Engineer: The target is an anti-sigma factor antagonist from Actinomycetes: MSELTDPVIDPPGSLSIERADRSPAAVLALNGDLDLGTAPKLTAAVAETVAGKPPVLVLDLTGVDFLASAGLTVLLAACREAPEGTQVRIVASGRATLRPIQLTGLEQSLPLYRTLDEALAAE

The starting antibody Fv, numbered sequentially along each chain, is: VH: EVQLVQSGAEVKKPGSSVKVSCKASGYTFPQFDISWVRQAPGQGLEWMGEIITIIGRAYYAQKFQGRVTITADESTSTAYMELSSLRSEDTAVYYCARAPYPGTNRDYWGQGTLVTVSS VL: NFMLTQPHSVSESPGKTVTISCTRSSGDIDDNLVQWYQQRPGSAPTTVIYRDSPRMSGVPDRFSGSIDSSSNSASLTISGLKTEDEADYYCQSFDDSLREAVFGGGTKLTVL

Modelled complex:
Amino acid sequence: MSELTDPVIDPPGSLSIERADRSPAAVLALNGDLDLGTAPKLTAAVAETVAGKPPVLVLDLTGVDFLASAGLTVLLAACREAPEGTQVRIVASGRATLRPIQLTGLEQSLPLYRTLDEALAAE
Amino acid sequence: EVQLVQSGAEVKKPGSSVKVSCKASGYTFPQFDISWVRQAPGQGLEWMGEIITIIGRAYYAQKFQGRVTITADESTSTAYMELSSLRSEDTAVYYCARAPYPGTNRDYWGQGTLVTVSS
Amino acid sequence: NFMLTQPHSVSESPGKTVTISCTRSSGDIDDNLVQWYQQRPGSAPTTVIYRDSPRMSGVPDRFSGSIDSSSNSASLTISGLKTEDEADYYCQSFDDSLREAVFGGGTKLTVL
């Protein structure tokens, strides 16, 4: 809503998530903004995907234009809460994604890959 | 409604410490970081440091390294800034501010806490 | 480390346009996003522009932010000036090497 009494926050962006199966990985390709308003969409997509217990889940952030702390919370939760037997991998290489991860001190806490091909080829 | 409510004004002597609180409400506390910015009378804004709330890690401006401690208590949704070895030059209004992540905007600011350091 | 240099003050008549510059002294302005804050006397700052150019909710569209890579600067432009725009304005960016937020020195806007 365009009401002037709304809380003063960043306007919520939009996020689209495309699932692709790249056996043995399930890939969630994200496009747009990963922020407070869109983070629940990723949370739901991760929960749905891990219910199938894929051996690998790739969160591909290549198309993400902005990554807020609310989005980092979901990435961290996905890694910490993955079911046994599911390995999570995160693709982030650009200014909009890798830099926020580095600035929060999470670069060594998240399983990062520079490209989808590298994430798929790992192990 | 998002709010950041700070503790009240303080008058301190040189050499002492001050601890300012910043209670957040209206959002999920770890989803945003808390930064501290001060403003001396008639002067500009000066960044002091921040806490990355999701991991509980604080970072400080070099100018304040060794004198400032920033902490957060998720159970009370409250951030704290403590400045030690106070000098008259530390007389300022101290603000907490919420940010989506470091280096970005601060969308909500506390009301400010005046700290006066006088001999 | 770098500094952000703003003019100390600017003034302009109601209905006119003013541009406030924010020049980065070393490194590239494009390395980090730039925010703009408005501060009225006795009040906490509020954000008017974030991530270089988007406006915060509730900010009139007569406020705009831009980046000029060739002059290594950011700009806040306010068209159709109103007396309520009289305030101090700060730009802000981030220094990766120091891992610190950096504010410009501030610009006092007077609307006469």
């Amino acid at each position: 809503m365009s009401e002037l009494t709304d809380p003063v926050i960043d306007p919520p962006g939009s996020l689209s998530i495309e699932r692709a199966d790249r056996s043995p990985a399930a890939v969630l390709a994200l496009n747009g903004d990963l922020d407070l308003g869109t983070a629940p969409k990723l949370t739901a997509a991760v929960a749905e995907t891990v219910a199938g217990k894929p051996p690998v889940l790739v969160l591909d952030l290549t198309g993400v234009d902005f990554l807020a702390s609310a989005g980092l919370t979901v990435l961290l939760a996905a890694c910490r809460e993955a079911p046994e037997g599911t390995q999570v991998r995160i693709v982030a290489s650009g200014r909009a994604t890798l830099r926020p991860i580095q600035l929060t001190g999470l670069e060594q806490s998240l399983p990062l890959y520079r490209t989808l091909d590298e994430a798929l080829a790992a192990e | 409604e998002v709010q950041l409510v700070q503790s009240g004004a303080e008058v301190k002597k040189p050499g002492s410490s001050v601890k300012v609180s910043c209670k957040a409400s209206g959002y999920t506390f770890p989803q945003f970081d808390i930064s501290w910015v001060r403003q001396a009378p008639g002067q500009g804004l000066e960044w002091m440091g921040e806490i990355i709330t999701i991991i509980g890690r604080a970072y400080y401006a070099q100018k304040f390294q060794g004198r400032v401690t920033i902490t957060a208590d998720e159970s009370t949704s409250t951030a704290y800034m403590e400045l030690s070895s106070l000098r008259s030059e530390d007389t300022a209004v101290y603000y907490c501010a919420r940010a989506p992540y470091p280096g970005t905007n601060r969308d909500y600011w506390g009301q400010g806490t005046l700290v006066t350091v006088s001999s | 480390n770098f500094m952000l240099t703003q003019p100390h003050s600017v003034s302009e008549s109601p209905g006119k346009t003013v541009t406030i510059s924010c020049t980065r002294s070393s490194g590239d302005i494009d390395d980090n996003l730039v925010q703009w804050y408005q501060q009225r006397p006795g009040s906490a700052p509020t954000t008017v522009i974030y991530r270089d150019s988007p406006r915060m909710s509730g900010v009139p569209d007569r406020f705009s932010g831009s980046i000029d890579s060739s002059s290594n600067s950011a700009s806040l432009t306010i068209s159709g000036l109103k007396t309520e725009d009289e305030a101090d304005y700060y730009c802000q960016s981030f220094d990766d090497s120091l891992r610190e937020a950096v504010f410009g020195g501030g610009t006092k806007l007077t609307v006469l």

Analyst: All structures and binding changes here are computed predictions, not measurements.

Engineer: The first round changes light-chain R to T at position 51. The arginine salt-bridges target D33 and rests against F66. Is this a gain-of-binding variant?

Analyst: No, it is predicted to lose binding. No reliable pose emerges, so the loss of those contacts is only a possible cause.

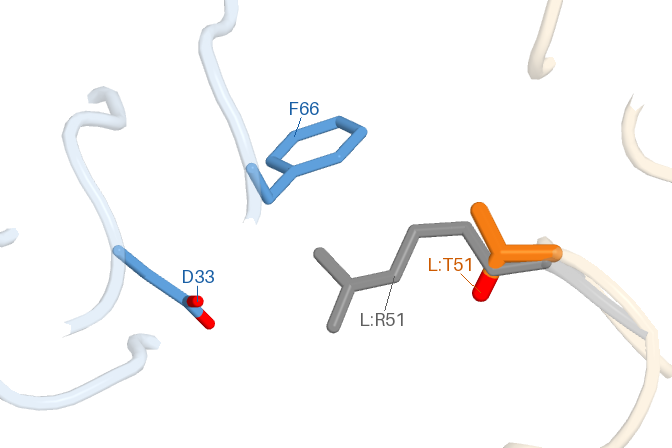
Light-chain R to T at position 51, overlaid on the earlier pose, with the old side chain gray, the new orange, and target D33 and F66 blue. Each close-up shows one of several predicted models, with close polar atoms joined by dashes; the description keeps to bonds found in a majority of the models.

Engineer: Heavy-chain Q31 touches target A70, and their backbones hydrogen-bond. Does Q to Y at position 31 make the binder stick better?

Analyst: Yes, predicted binding improves greatly, and this becomes the working design. Tyrosine keeps those contacts and reaches target L36 and T73, its ring probably burying more surface.

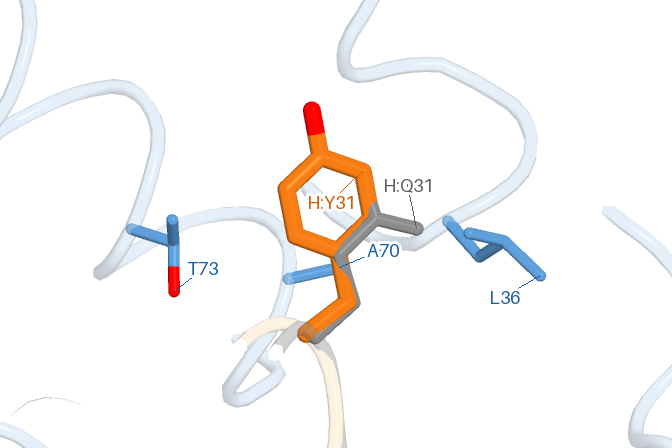
Heavy-chain Q to Y at position 31, with target L36, A70 and T73.

Engineer: Heavy-chain P30 now makes a backbone hydrogen bond to target T73. Does P to N at position 30 bind more tightly?

Analyst: Yes, modelled binding is tighter, and the edit is kept. That bond persists while contacts shift around heavy-chain positions 100 to 102. A more flexible backbone may help.

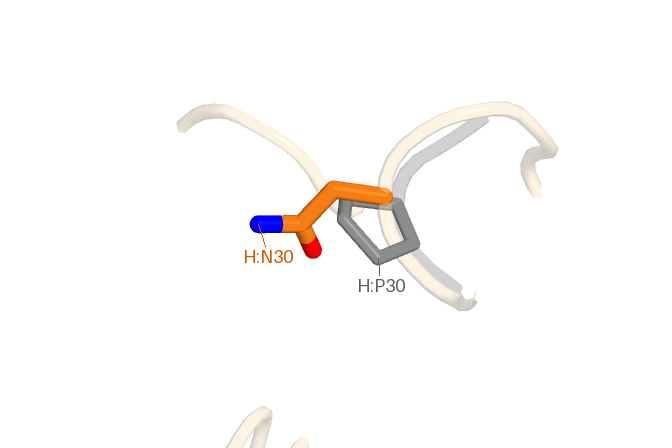
Heavy-chain P to N at position 30.

Engineer: Next come heavy-chain P to Y at position 100 and P to V at position 102. The first proline shares a backbone hydrogen bond with target S69; the second touches target P100 and T104. Is binding gained?

Analyst: No, a large loss is predicted, with no dependable pose. The prolines may shape this loop, but their effects aren't separated.

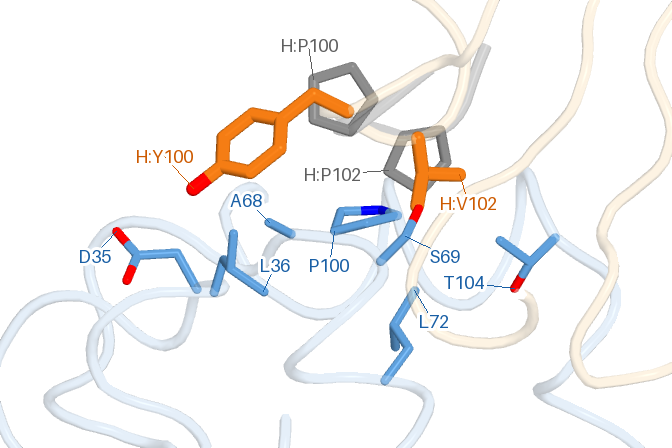
Heavy-chain P to Y at position 100 and P to V at position 102, overlaid on the earlier pose, with target S69, P100 and T104.

Engineer: Do heavy-chain I to L at position 54 and Y to G at position 101 improve binding? The isoleucine meets target T73 and L76; the tyrosine covers target F66, L67 and A68.

Analyst: No, predicted binding worsens. Leucine shifts to target L72 and T73, while glycine only grazes S69. Either loss of packing could contribute.

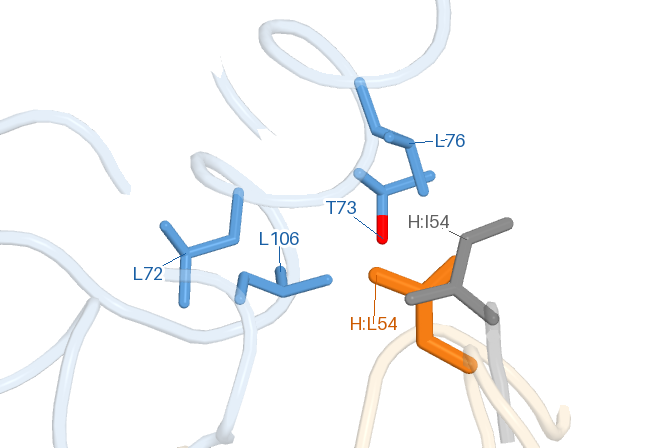
Heavy-chain I to L at position 54, with target L72, T73 and L76.

Engineer: Against that same target patch, F66 to A68, is heavy-chain Y to W at position 101 tighter?

Analyst: No, modelled binding is far weaker. Tryptophan touches target F66 and A68 but loses L67. Its larger ring may fit poorly.

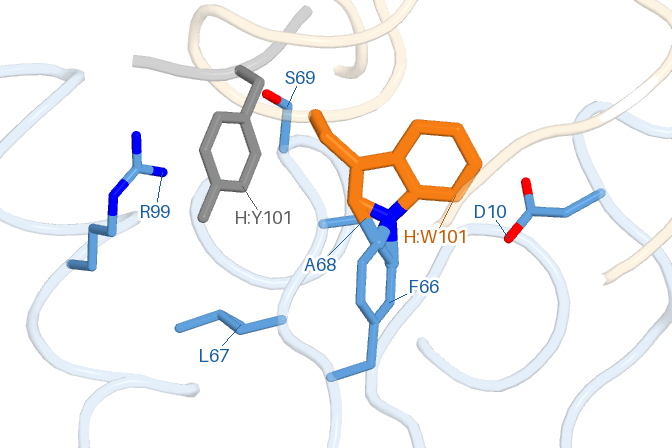
Heavy-chain Y to W at position 101, with target F66, L67 and A68.

Engineer: Heavy-chain P102 sits against target P100 and T104. Does P to L at position 102 count as a gain?

Analyst: No, the predicted loss is large, and the pose is uncertain. Proline's compact, rigid ring probably suits this spot.

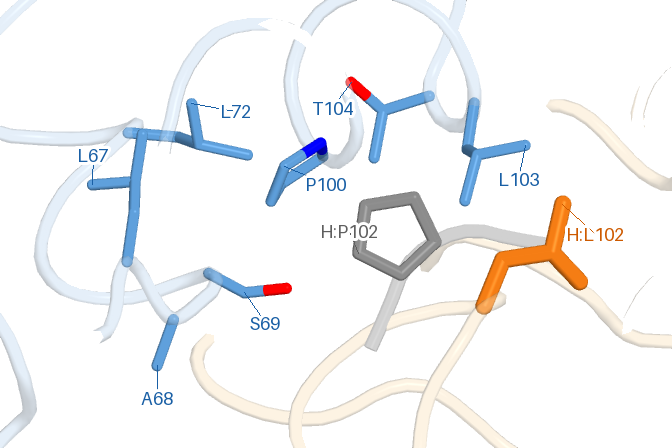
Heavy-chain P to L at position 102, with target P100, L103 and T104.

Engineer: Now heavy-chain Y to F at position 59 accompanies light-chain R to I at position 99. The tyrosine hydrogen-bonds to the target backbone at T104 and G105, the arginine at L103. Does this stick better?

Analyst: No, predicted binding is much worse, with no trustworthy pose. Neither new side chain can hydrogen-bond, which may explain it.

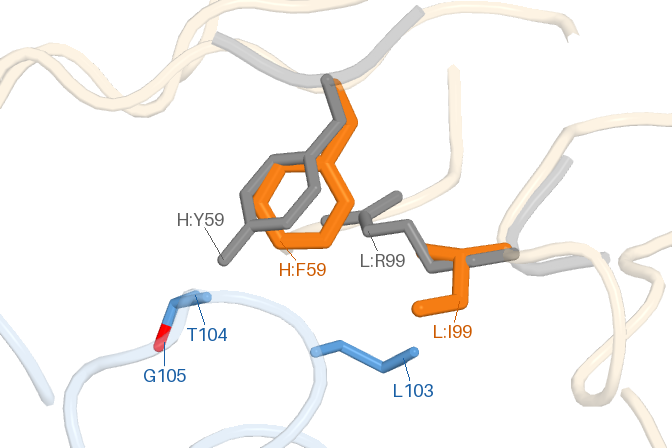
Heavy-chain Y to F at position 59 and light-chain R to I at position 99, overlaid on the earlier pose, with target L103, T104 and G105.

Engineer: Take heavy-chain R to L at position 106 with light-chain P to Y at position 54. Neither old residue consistently touches the target. Is binding tighter?

Analyst: Yes, it is predicted to be tighter, and both edits join the working design. Neither new residue makes a lasting contact, so the contacts don't explain the gain.

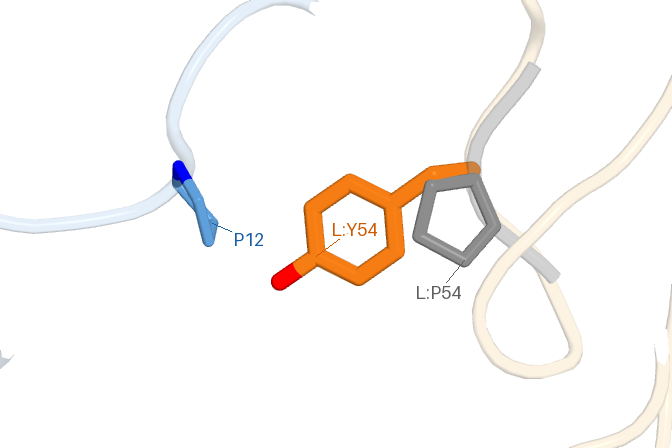
Light-chain P to Y at position 54, with target P12.

Engineer: Are heavy-chain Y to R at position 31 and Y to E at position 101 a gain? The first tyrosine covers target L36, A70 and T73, the second F66 and A68.

Analyst: No, computed binding falls sharply. Arginine salt-bridges target D6 and keeps T73 but leaves L36 and A70; glutamate still touches F66 and A68. Charges probably suit these largely nonpolar patches poorly.

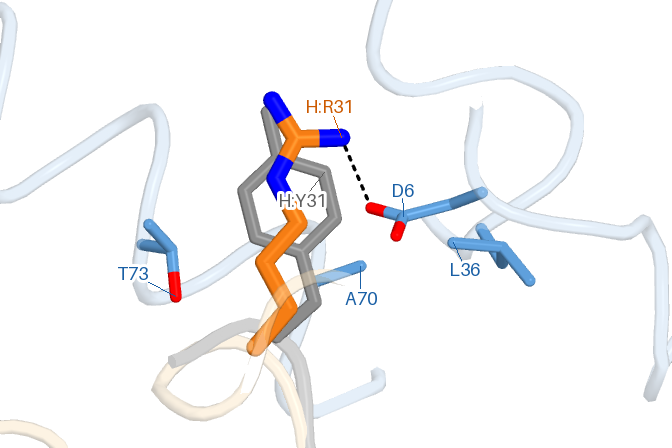
Heavy-chain Y to R at position 31, with target D6, L36, A70 and T73.

Engineer: Does heavy-chain Y to Q at position 101 help, replacing just the ring against target F66 and A68?

Analyst: No, predicted binding is worse. Glutamine touches target F66 and P100 and hydrogen-bonds to the L67 backbone, apparently without making up for tyrosine's fit.

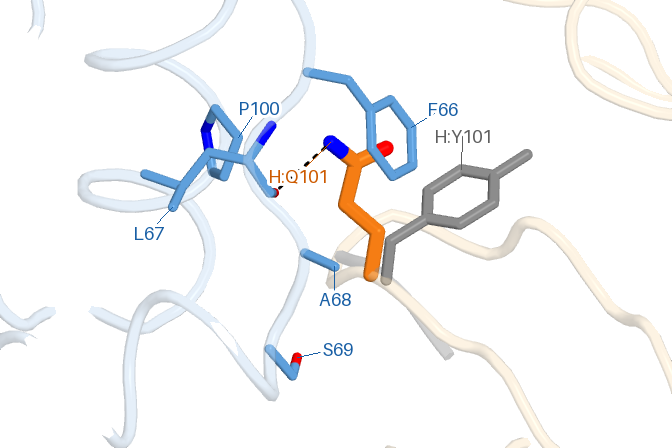
Heavy-chain Y to Q at position 101, with target F66, L67 and P100.

Engineer: Heavy-chain Y59 leans on target T104 and bonds to the backbone there and at G105. Is Y to L at position 59 tighter?

Analyst: No, modelled binding is far weaker. Leucine merely brushes target L103, suggesting that tyrosine's reach and hydroxyl matter.

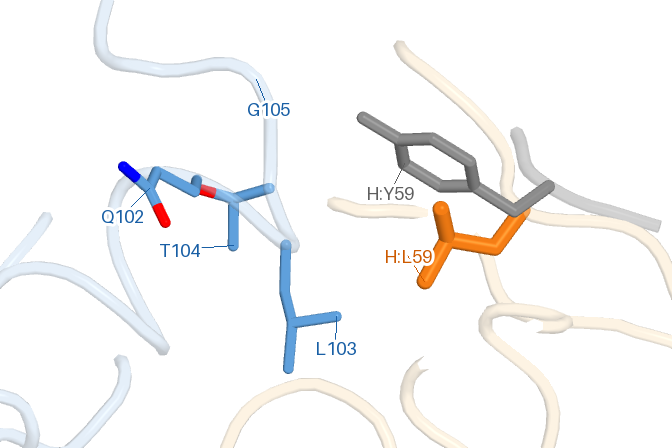
Heavy-chain Y to L at position 59, with target L103, T104 and G105.

Engineer: Consider heavy-chain Y to H at position 59, again at target T104 and G105, with light-chain D to E at position 96. The aspartate salt-bridges target R95 and R99. Is that a gain?

Analyst: No, a loss is predicted. Histidine only skims target L103, and glutamate keeps just the bridge to target R99. Either loss of polar contacts could be responsible.

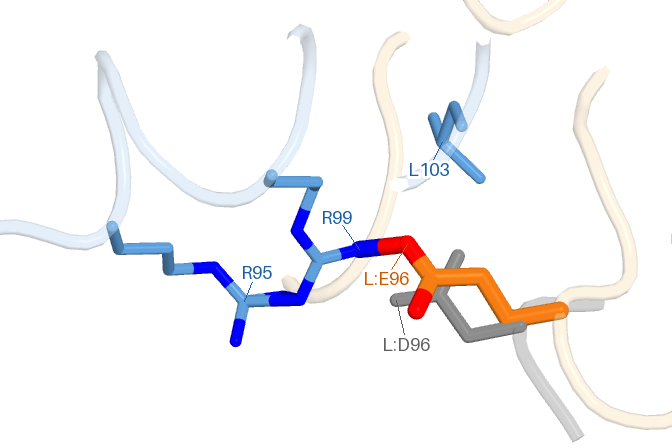
Light-chain D to E at position 96, with target R95 and R99.

Engineer: Do light-chain D to Q at position 31 and R to I at position 51 improve binding? The aspartate makes a backbone hydrogen bond to target R95; the arginine touches target F66.

Analyst: No, predicted binding worsens greatly. Both contacts survive, but hydrogen bonds from heavy-chain Y59 to target T104 and light-chain N32 to target R99 disappear. The harm may be indirect.

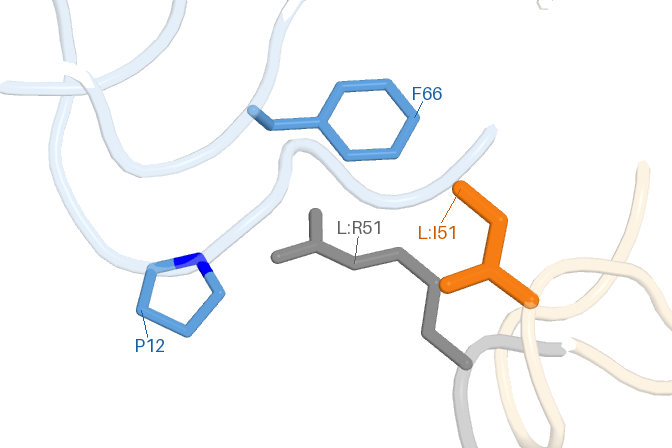
Light-chain R to I at position 51, with target P12 and F66.

Engineer: Heavy-chain R57 grazes target T104 and G105. Does R to Q at position 57 bind more tightly?

Analyst: No, predicted binding is essentially unchanged, so arginine stays. Glutamine makes no persistent contact, consistent with a peripheral position.

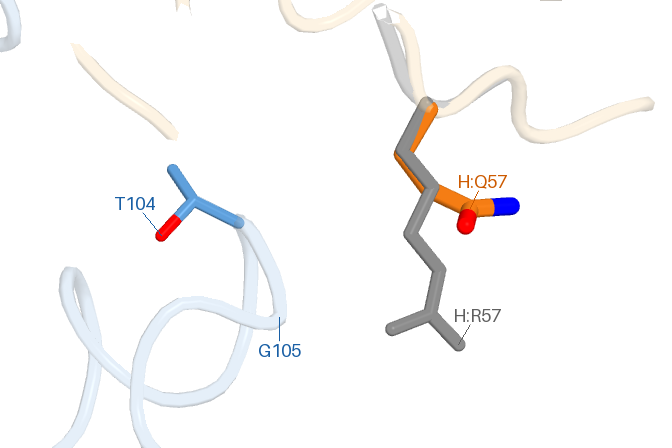
Heavy-chain R to Q at position 57, with target T104 and G105.

Engineer: Light-chain Y50, in the framework, hardly reaches target D10. Is Y to R at position 50 a gain?

Analyst: No, it is modelled as neutral and isn't kept. Arginine salt-bridges target D10, but the cost of shedding water may offset that.

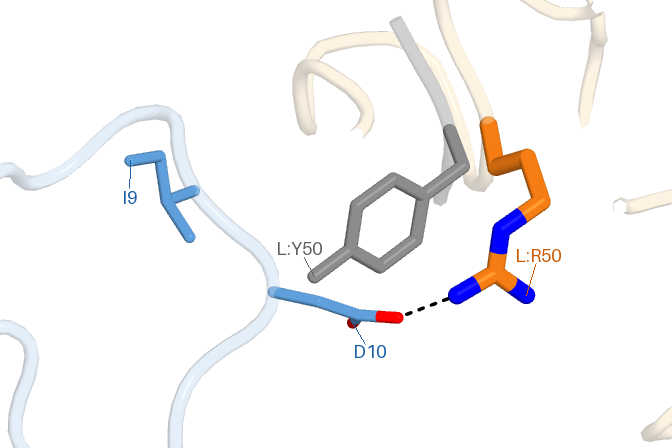
Light-chain Y to R at position 50, with target I9 and D10.

Engineer: Do heavy-chain P to T at position 100 and light-chain F to E at position 94 make it stick better? The proline bonds backbone to backbone with target S69; the phenylalanine touches target L103.

Analyst: No, predicted binding is worse. Threonine retains the bond, while glutamate trades target L103 for a salt bridge to target R99. Lost nonpolar packing or a looser loop could explain it.

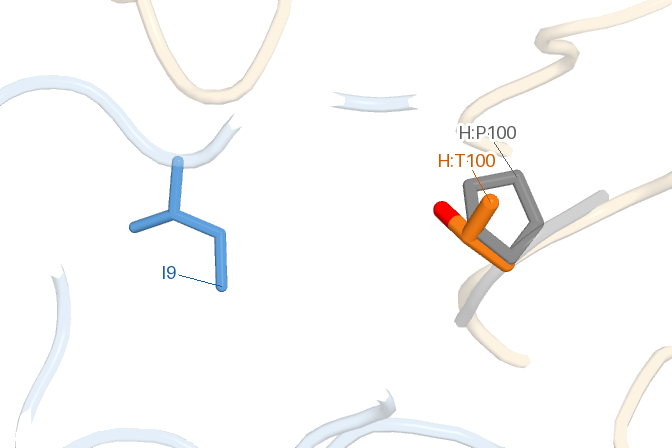
Heavy-chain P to T at position 100, with target I9.

Engineer: Which design ranks best overall?

Analyst: The working design, predicted to bind far better than the start. It carries heavy-chain P to N at position 30, Q to Y at position 31 and R to L at position 106, plus light-chain P to Y at position 54: VH: EVQLVQSGAEVKKPGSSVKVSCKASGYTFNYFDISWVRQAPGQGLEWMGEIITIIGRAYYAQKFQGRVTITADESTSTAYMELSSLRSEDTAVYYCARAPYPGTNLDYWGQGTLVTVSS VL: NFMLTQPHSVSESPGKTVTISCTRSSGDIDDNLVQWYQQRPGSAPTTVIYRDSYRMSGVPDRFSGSIDSSSNSASLTISGLKTEDEADYYCQSFDDSLREAVFGGGTKLTVL

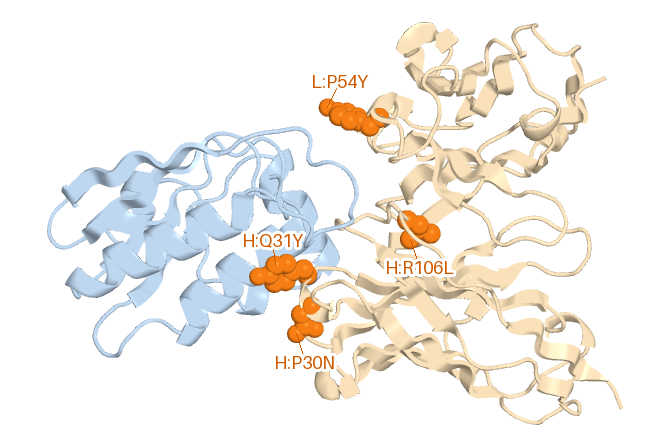
The final complex, with the target pale blue, the binder pale orange and the changed side chains as orange spheres.

Engineer: What does this target want from a binder?

Analyst: The predictions favor heavy-chain tyrosines at position 31, over target L36, A70 and T73; at 59, bonding to the target backbone at T104 and G105; and at 101, against target F66 and A68. They also favor heavy-chain N30, compact P102 and light-chain R51.

Paired edits give less certain support to heavy-chain I54 and P100, light-chain F94 and R99 against target L103, and acidic light-chain D96 facing target R95 and R99. Heavy-chain L106 and light-chain Y54 are favored together, for unclear reasons.

The predictions argue against replacing those interface tyrosines, even with a bigger ring at heavy-chain position 101, disturbing the heavy-chain prolines flanking it, or trading nonpolar packing for a new salt bridge.